The starting design is an 88-residue minibinder that lays two helices against a YbhB/YbcL family Raf kinase inhibitor-like protein from Actinomycetes.

Target: MQLHSEAISDGSTIELTYCEPQCGGSNVSPDLTWSGAPEGTKSYAVTCFDPDAPTGSGWWHWIAFDIATAQTSLSAGQGPDAAMRQWRNDYGYVGYGGPCPPPGPAHRYVFTVHALDVEKLDVPDEATSAACRFTLLSHAIDSASFTATFGLDD

Starting binder: QSEREQVRRALEYLFRKVEKMDPEELKELIEEGVKQVKELAKSPELIKEAEEIEEEEKELREVKDEEEVYRRAREILKKLIELLRKIQ

Here is the predicted structure of the unmutated complex.
């Protein structure tokens, strides 16, 4: 599989448009386009993860799934009414929450697409983020990622 | 796919990715894996084995050294996968 964004290039610095409002951003989710899903793909999931967050568990910025196979892209600015199921991010709200690391070294933001072998994930609404991600992984048959960065000066 | 097969696939994914995962995320997913394997264990012997693995998982939560987290996580995942093969 392959994954790219017009808004965010692999290895680039993320612009404020896509960052969380606490850091002066507009909280716009980036555009994503993917291709090359294997035979047996029945849906897609998209995630954004900061492994460098000083929480002991990173920071999950976006967990979205139940994306139909007819869709091989997401436009920028996905809201709560998008045609996909979105999970609570680590800010505590549903959907995309952009970068807002503490002042200091830049953090990595890993965007991933997963090809899943089910049309819809069976995850109860009250499940933890870990249970949701565990269920996602049990159905993943391929994936692709790119990494971008964002940091605030001290 | 059966619940057992789904749990097996998630555990094998984690096993392949141990050293590439954030250590605290790995702890969370192993805890979830232990819970799901325990739900599947039905005989007294398998339940006891699952509980022994759970004690190792509880100790893992307290580990702060990253390399030690990866070492223990690999051992726990291996035991969970082996136990799951015994569950019919």
């Amino acid at each position: 599989m392959q994954l790219h964004s017009e808004a965010i290039s692999d290895g680039s610095t993320i612009e404020l448009t896509y960052c969380e409002p606490q850091c002066g951003g507009s909280n716009v989710s980036p555009d994503l386009t993917w291709s090359g899903a294997p035979e047996g793909t029945k849906s897609y999931a998209v995630t954004c993860f900061d492994p460098d967050a000083p929480t002991g568990s990173g920071w999950w910025h976006w967990i979205a799934f139940d994306i139909a196979t007819a869709q091989t892209s997401l436009s920028a600015g996905q809201g709560p009414d998008a045609a996909m199921r979105q999970w609570r991010n680590d800010y505590g709200y549903v959907g995309y929450g952009g970068p807002c690391p503490p002042p200091g070294p830049a953090h990595r933001y890993v965007f991933t697409v997963h090809a899943l072998d089910v049309e819809k994930l069976d995850v109860p609404d009250e499940a933890t983020s870990a249970a949701c991600r565990f269920t996602l992984l049990s159905h993943a048959i391929d994936s692709a990622s790119f990494t971008a960065t964002f940091g605030l000066d001290d | 796919q059966s619940e057992r097969e789904q749990v097996r696939r998630a555990l094998e994914y984690l096993f392949r990715k141990v050293e590439k995962m954030d250590p605290e995320e790995l702890k969370e997913l192993i805890e979830e894996g232990v819970k799901q394997v325990k739900e599947l264990a039905k005989s007294p012997e398998l339940i006891k084995e699952a509980e022994e693995i759970e004690e190792e998982e509880k100790e893992l939560r307290e580990v702060k050294d990253e390399e030690e987290v990866y070492r223990r996580a690999r051992e726990i995942l291996k035991k969970l996968i082996e136990l799951l093969r015994k569950i019919q």

The binder's Ala10, Leu11, Leu29, Glu32 and Gln36 gather around Phe134, on a helical stretch of the target. To one side, binder Arg9 forms a salt bridge with target Asp117. To the other, binder Asp22 and Glu25 meet the target's strand residues Phe49 and Trp60.

All structures and binding effects here are computed and would need experimental confirmation. Each variant is built from, and compared with, the best design so far, called the incumbent.

## Variant 1

Put simply, R9Y+A10E is predicted to make the binder stick much less tightly. No reliable bound arrangement emerges. Tyrosine cannot reproduce Arg9's salt bridge, and glutamate adds bulk and charge where Ala10 meets target Phe134 and Ser138. Either could be responsible.

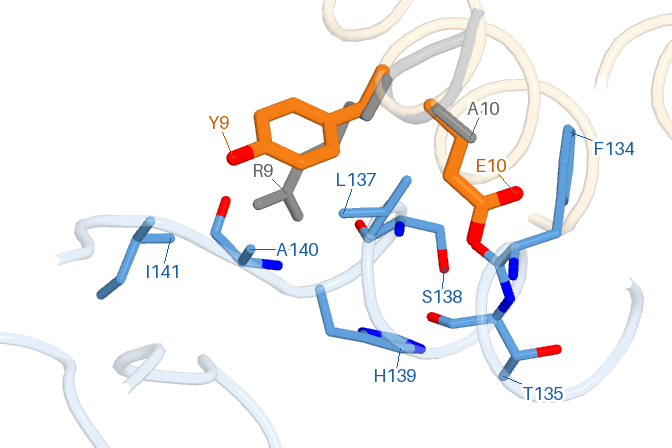
R9Y+A10E laid onto the earlier pose near target Phe134 and Ser138, with old side chains gray, new ones orange and target residues blue. Dashes in these pictures mark polar contacts in a single prediction; the description keeps to bonds found in a majority of the models.

## Variant 2

A10G produces tighter predicted binding and becomes the incumbent. Alanine rests against target Phe134 and Ser138, whereas glycine only grazes them. Glycine usually costs helix stability, but removing the methyl group may let helix 1 settle more comfortably against the target.

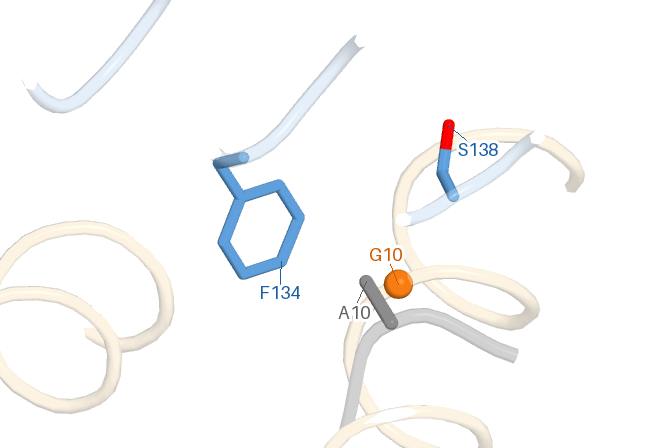
A10G beside target Phe134 and Ser138.

## Variant 3

The computed outcome for V7T+E24N is a large gain, and both substitutions are kept. Thr7, like the valine before it, brushes target Phe134. Asn24 lies against the target's loop residue Gly56, as glutamate did. Losing a charge beside that loop might help, but the unchanged contacts do not explain the gain.

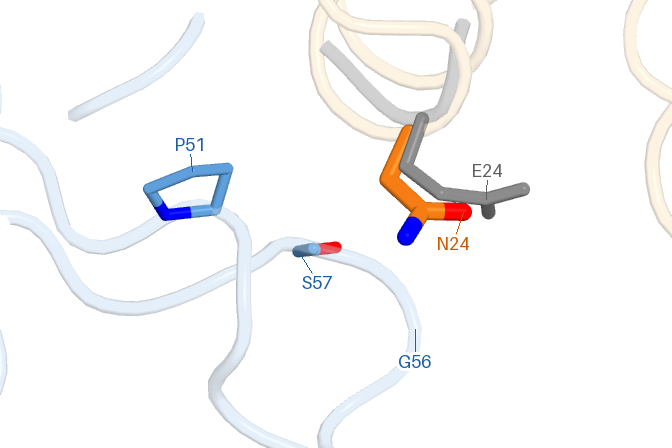
E24N near target Pro51, Gly56 and Ser57.

## Variant 4

The binder is changed by R9K+L14V, and severe impairment is predicted. Lys9 keeps the salt bridge to target Asp117 but loses arginine's hydrogen bond to the Ser138 backbone. On the same helix, the shorter Val14 gives up leucine's contact with Phe134. Binder Leu29 also shifts from target Arg133 to Leu137. Conserving charge and hydrophobicity is apparently not enough.

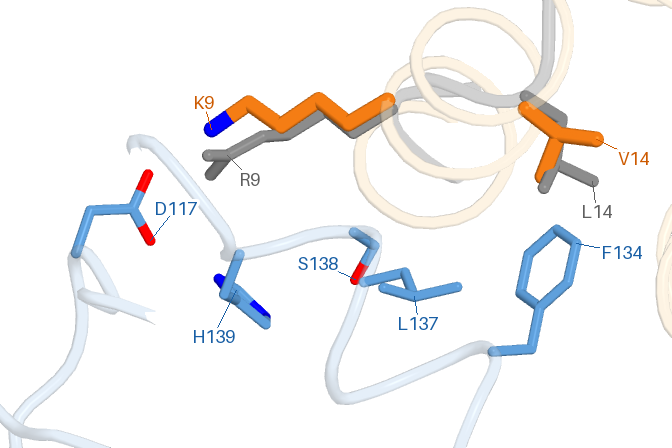
R9K+L14V with target Asp117, Phe134 and Ser138.

## Variant 5

Relative to the incumbent, R9N+E25V greatly weakens the modelled association. Asn9 still touches target Ser138, but both the salt bridge and the backbone hydrogen bond disappear. Val25 retains glutamate's contacts with Phe49 and Trp60. The visible damage is at position 9, although removing the acid at 25 may also matter.

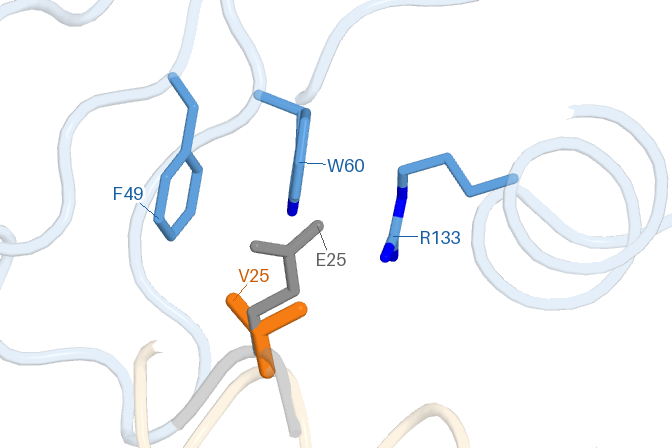
E25V beside target Phe49, Trp60 and Arg133.

## Variant 6

G10R+Y13W is expected to make the binder stick far less tightly. Its placement on the target becomes uncertain. Arginine puts a long side chain where removing a methyl group helped, while tryptophan enlarges the ring that lay against target Leu137. Crowding is plausible at either site.

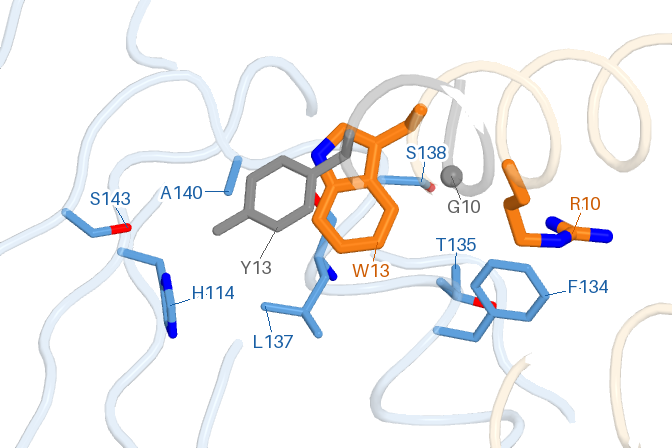
G10R+Y13W near target Phe134, Leu137 and Ser138.

## Variant 7

D22I+E25W produces much looser predicted binding, with no dependable docking geometry. In the incumbent, the binder's loop residue Asp22 touches target Phe49 and Pro51, and Glu25 touches Phe49 and Trp60. Hydrophobic replacements look suitable for such partners, but their bulk, or the loss of both acids, may upset the fit.

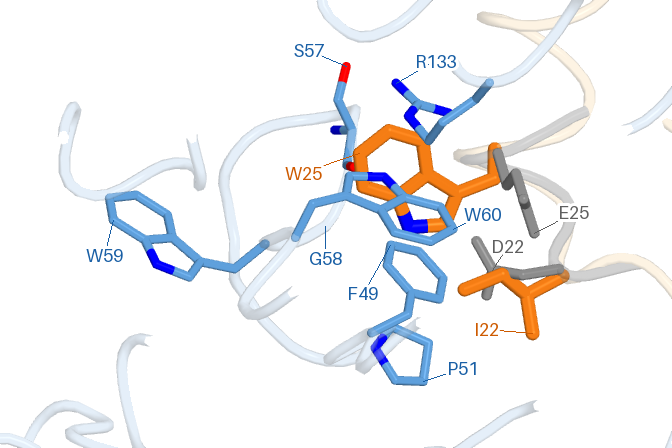
D22I+E25W laid onto the earlier pose near target Phe49, Pro51 and Trp60.

## Variant 8

For G10L+L11I, the computed outcome is a heavy loss. The complex cannot be modelled with confidence. Leucine fills the space glycine leaves beside target Phe134 and Ser138, and isoleucine moves a branch nearer the backbone where Leu11 meets Phe134. Crowding at position 10 would fit the earlier variants, but Ile11 may contribute.

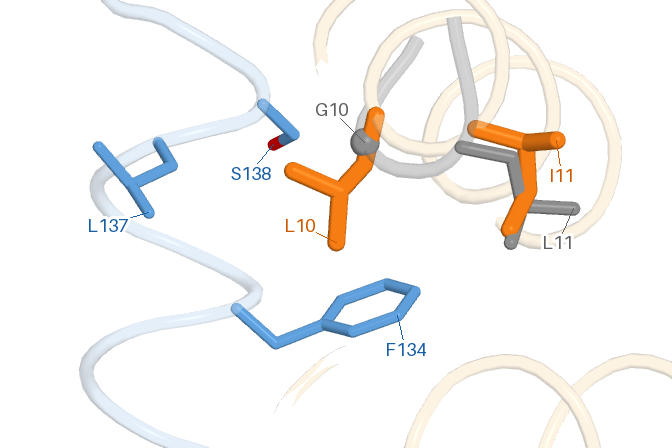
G10L+L11I near target Phe134, Leu137 and Ser138.

## Variant 9

The binder receives D22I+E32L, and the prediction is marked impairment. Ile22 keeps its contacts with target Phe49 and Pro51 and adds Ser57. On helix 2, however, Glu32 spanned target Ala130, Ala131 and Phe134, while Leu32 reaches only Ala131. Binder Leu29 also trades Arg133 for Ala130. The helix may sit less well, though either substitution could cause that.

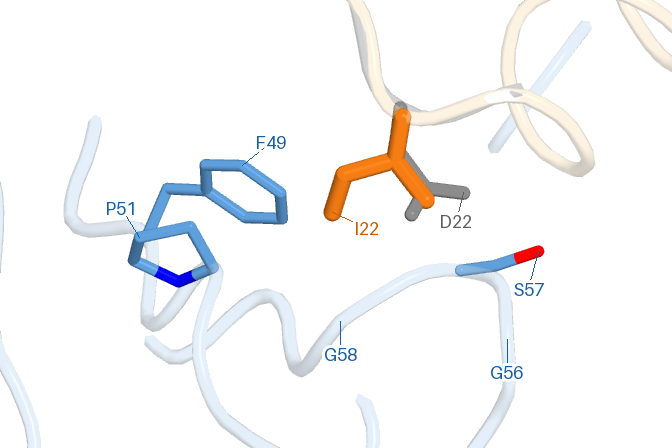
D22I near target Phe49, Pro51 and Ser57, with the old binder laid onto the new pose.

## Variant 10

Relative to the incumbent, G10E sharply weakens the predicted association. No convincing bound pose remains. Here position 10 changes alone, so the result is attributable to it. Together with glycine's advantage over alanine, this suggests that target Phe134 and Ser138 leave very little room for a side chain.

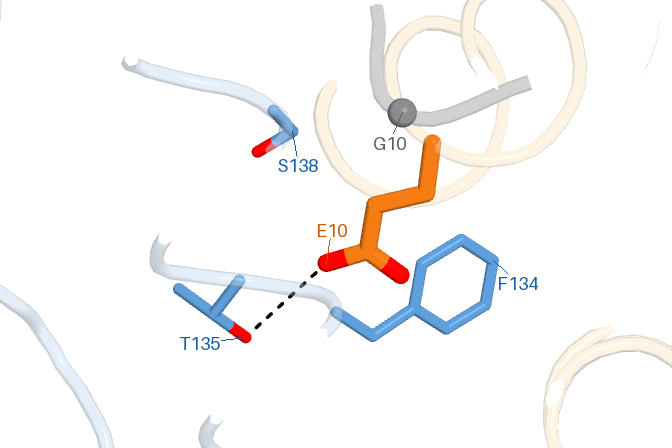
G10E near target Phe134, Thr135 and Ser138.

## Variant 11

Put simply, E28I+L29Y should make the binder stick much less tightly, by prediction. Ile28 touches target Ser57 but forfeits glutamate's salt bridge with Arg133 and its contact with Ala130. Tyr29 keeps leucine's partners, Arg133 and Phe134, adds Leu137 and hydrogen-bonds to Arg133. Farther away, binder Gln6 loses its hydrogen bond to His139. Tyrosine's new contacts may not repay these losses, or its size may itself be a burden.

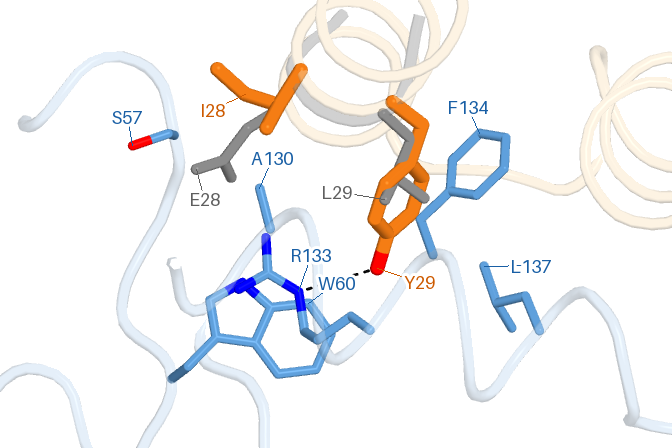
E28I+L29Y with target Ser57, Arg133, Phe134 and Leu137.

## Variant 12

Q6V+Q36Y produces tighter computed binding, and the pair is carried forward. Val6 surrenders glutamine's hydrogen bond to target His139 and lightly contacts the stretch around Thr135, while binder Gln1 picks up a hydrogen bond to His139. Tyr36 stays against Phe134, where an aromatic ring may be a better partner than glutamine's amide. Neither substitution is tested alone.

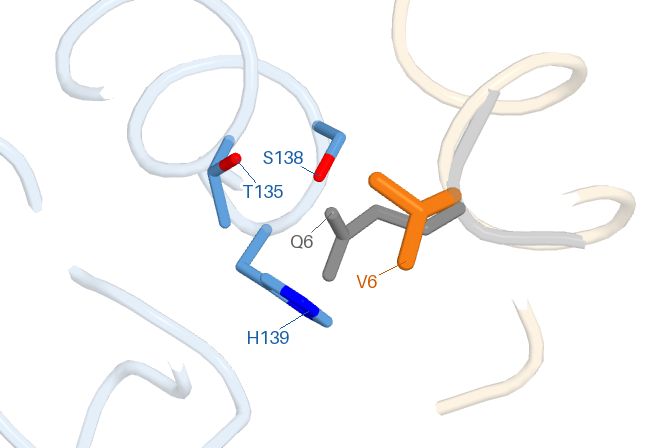
Q6V beside target Thr135, Ser138 and His139.

## Variant 13

The predicted outcome for Y13Q is a large loss. Tyrosine lies against target Leu137, but glutamine leaves that residue and merely skims His139. On helix 2, binder Glu25 loses a salt bridge with Arg133, and Glu28 a hydrogen bond to Ser57. The ring may therefore help position the whole binder.

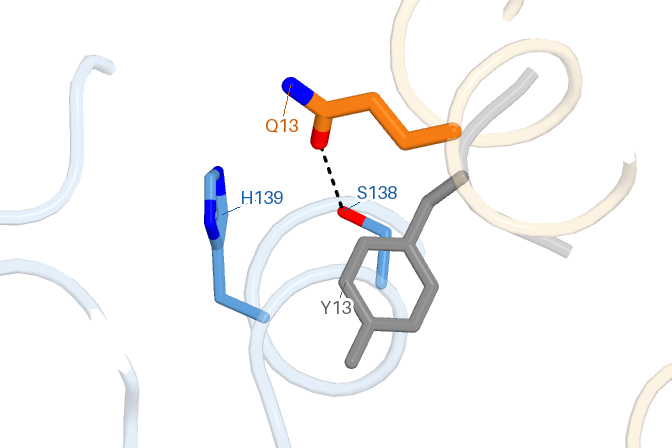
Y13Q near target Ser138 and His139, with the old binder laid onto the new pose.

## Variant 14

The binder is changed by R9A+L14E. What follows in the model is severe impairment, without a trustworthy bound position. Alanine removes Arg9's links to target Asp117 and Ser138, and glutamate puts a charge where Leu14 meets Phe134. Both changes are chemically unfavorable, and their shares cannot be separated.

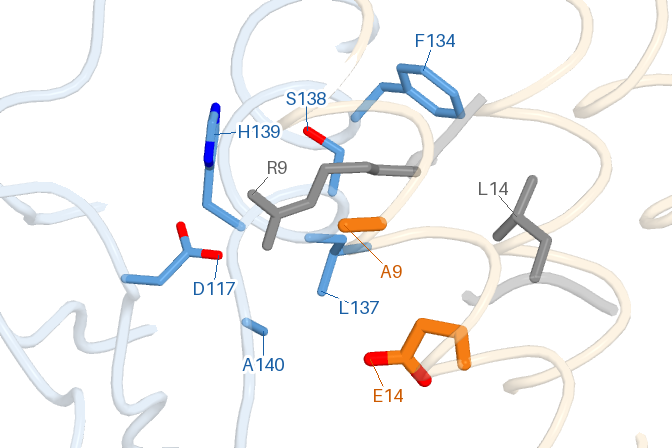
R9A+L14E with target Asp117, Phe134 and Ser138.

## Variant 15

Relative to the incumbent, E32D greatly weakens the computed association, leaving the pose unresolved. Glu32 lies against target Ala130 in this incumbent. Aspartate has one methylene fewer, so it probably offers less nonpolar surface and holds its charge closer to a hydrophobic patch.

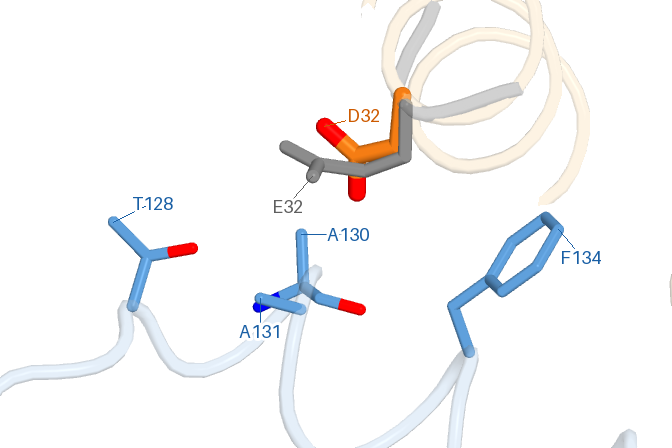
E32D laid onto the earlier pose near target Ala130, Ala131 and Phe134.

## Variant 16

Put simply, E25D+E32V is predicted to make the binder stick more tightly, and both substitutions stay. Asp25 preserves the Arg133 salt bridge and Trp60 contact, and adds Phe49. Val32 extends its contacts from target Ala130 to Ala131 and Phe134. Binder Asn24 gains Ser57, while Gln1 loses its hydrogen bond to His139. Compact valine may fit this nonpolar patch better than leucine or aspartate, though the gain belongs to the pair.

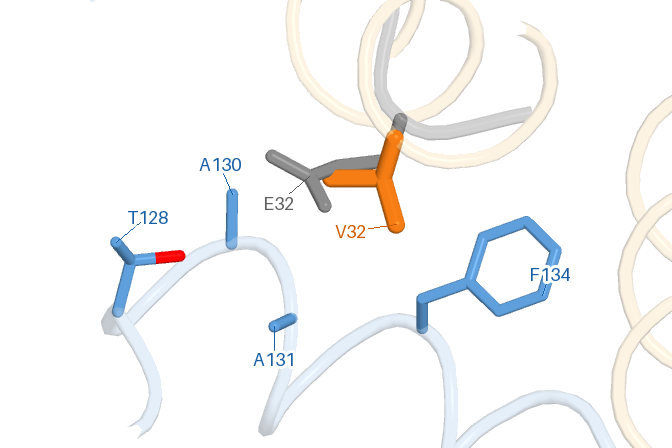
E32V beside target Ala130, Ala131 and Phe134.

## What the predictions favor

The best design is variant 16, which carries Q6V+V7T+A10G+E24N+E25D+E32V+Q36Y. It has a confidently modelled interface and far stronger predicted binding than the starting design.

Final binder: QSEREVTRRGLEYLFRKVEKMDPNDLKELIEVGVKYVKELAKSPELIKEAEEIEEEEKELREVKDEEEVYRRAREILKKLIELLRKIQ

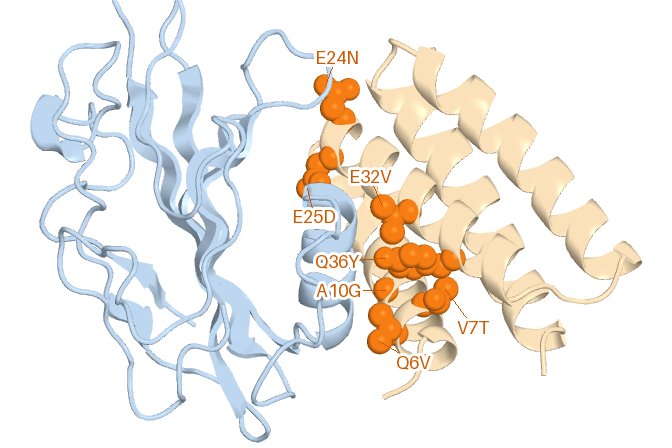
The final complex, with the target pale blue, the binder pale orange and side chains that differ from the start as orange spheres.

The predictions favor a close, largely nonpolar fit around target Phe134, supplied by binder Leu11, Leu14, Leu29, Val32 and Tyr36. Beside it, they favor glycine at binder position 10, tyrosine at 13 against target Leu137, and valine at 6 against Thr135.

Polar contacts flank this center. Binder Arg9 engages both target Asp117 and the Ser138 backbone, while acids at 25 and 28 pair with Arg133, and neutral Asn24 meets Gly56 and Ser57. These preferences are less certain, because those positions change only alongside others.

The clearest things to avoid, each tested alone, are glutamate at binder position 10, glutamine at 13 and aspartate at 32. Paired substitutions also argue against other large residues at 10, against replacing Arg9, and against exchanging the acids at 22, 25 or 28 for hydrophobic side chains.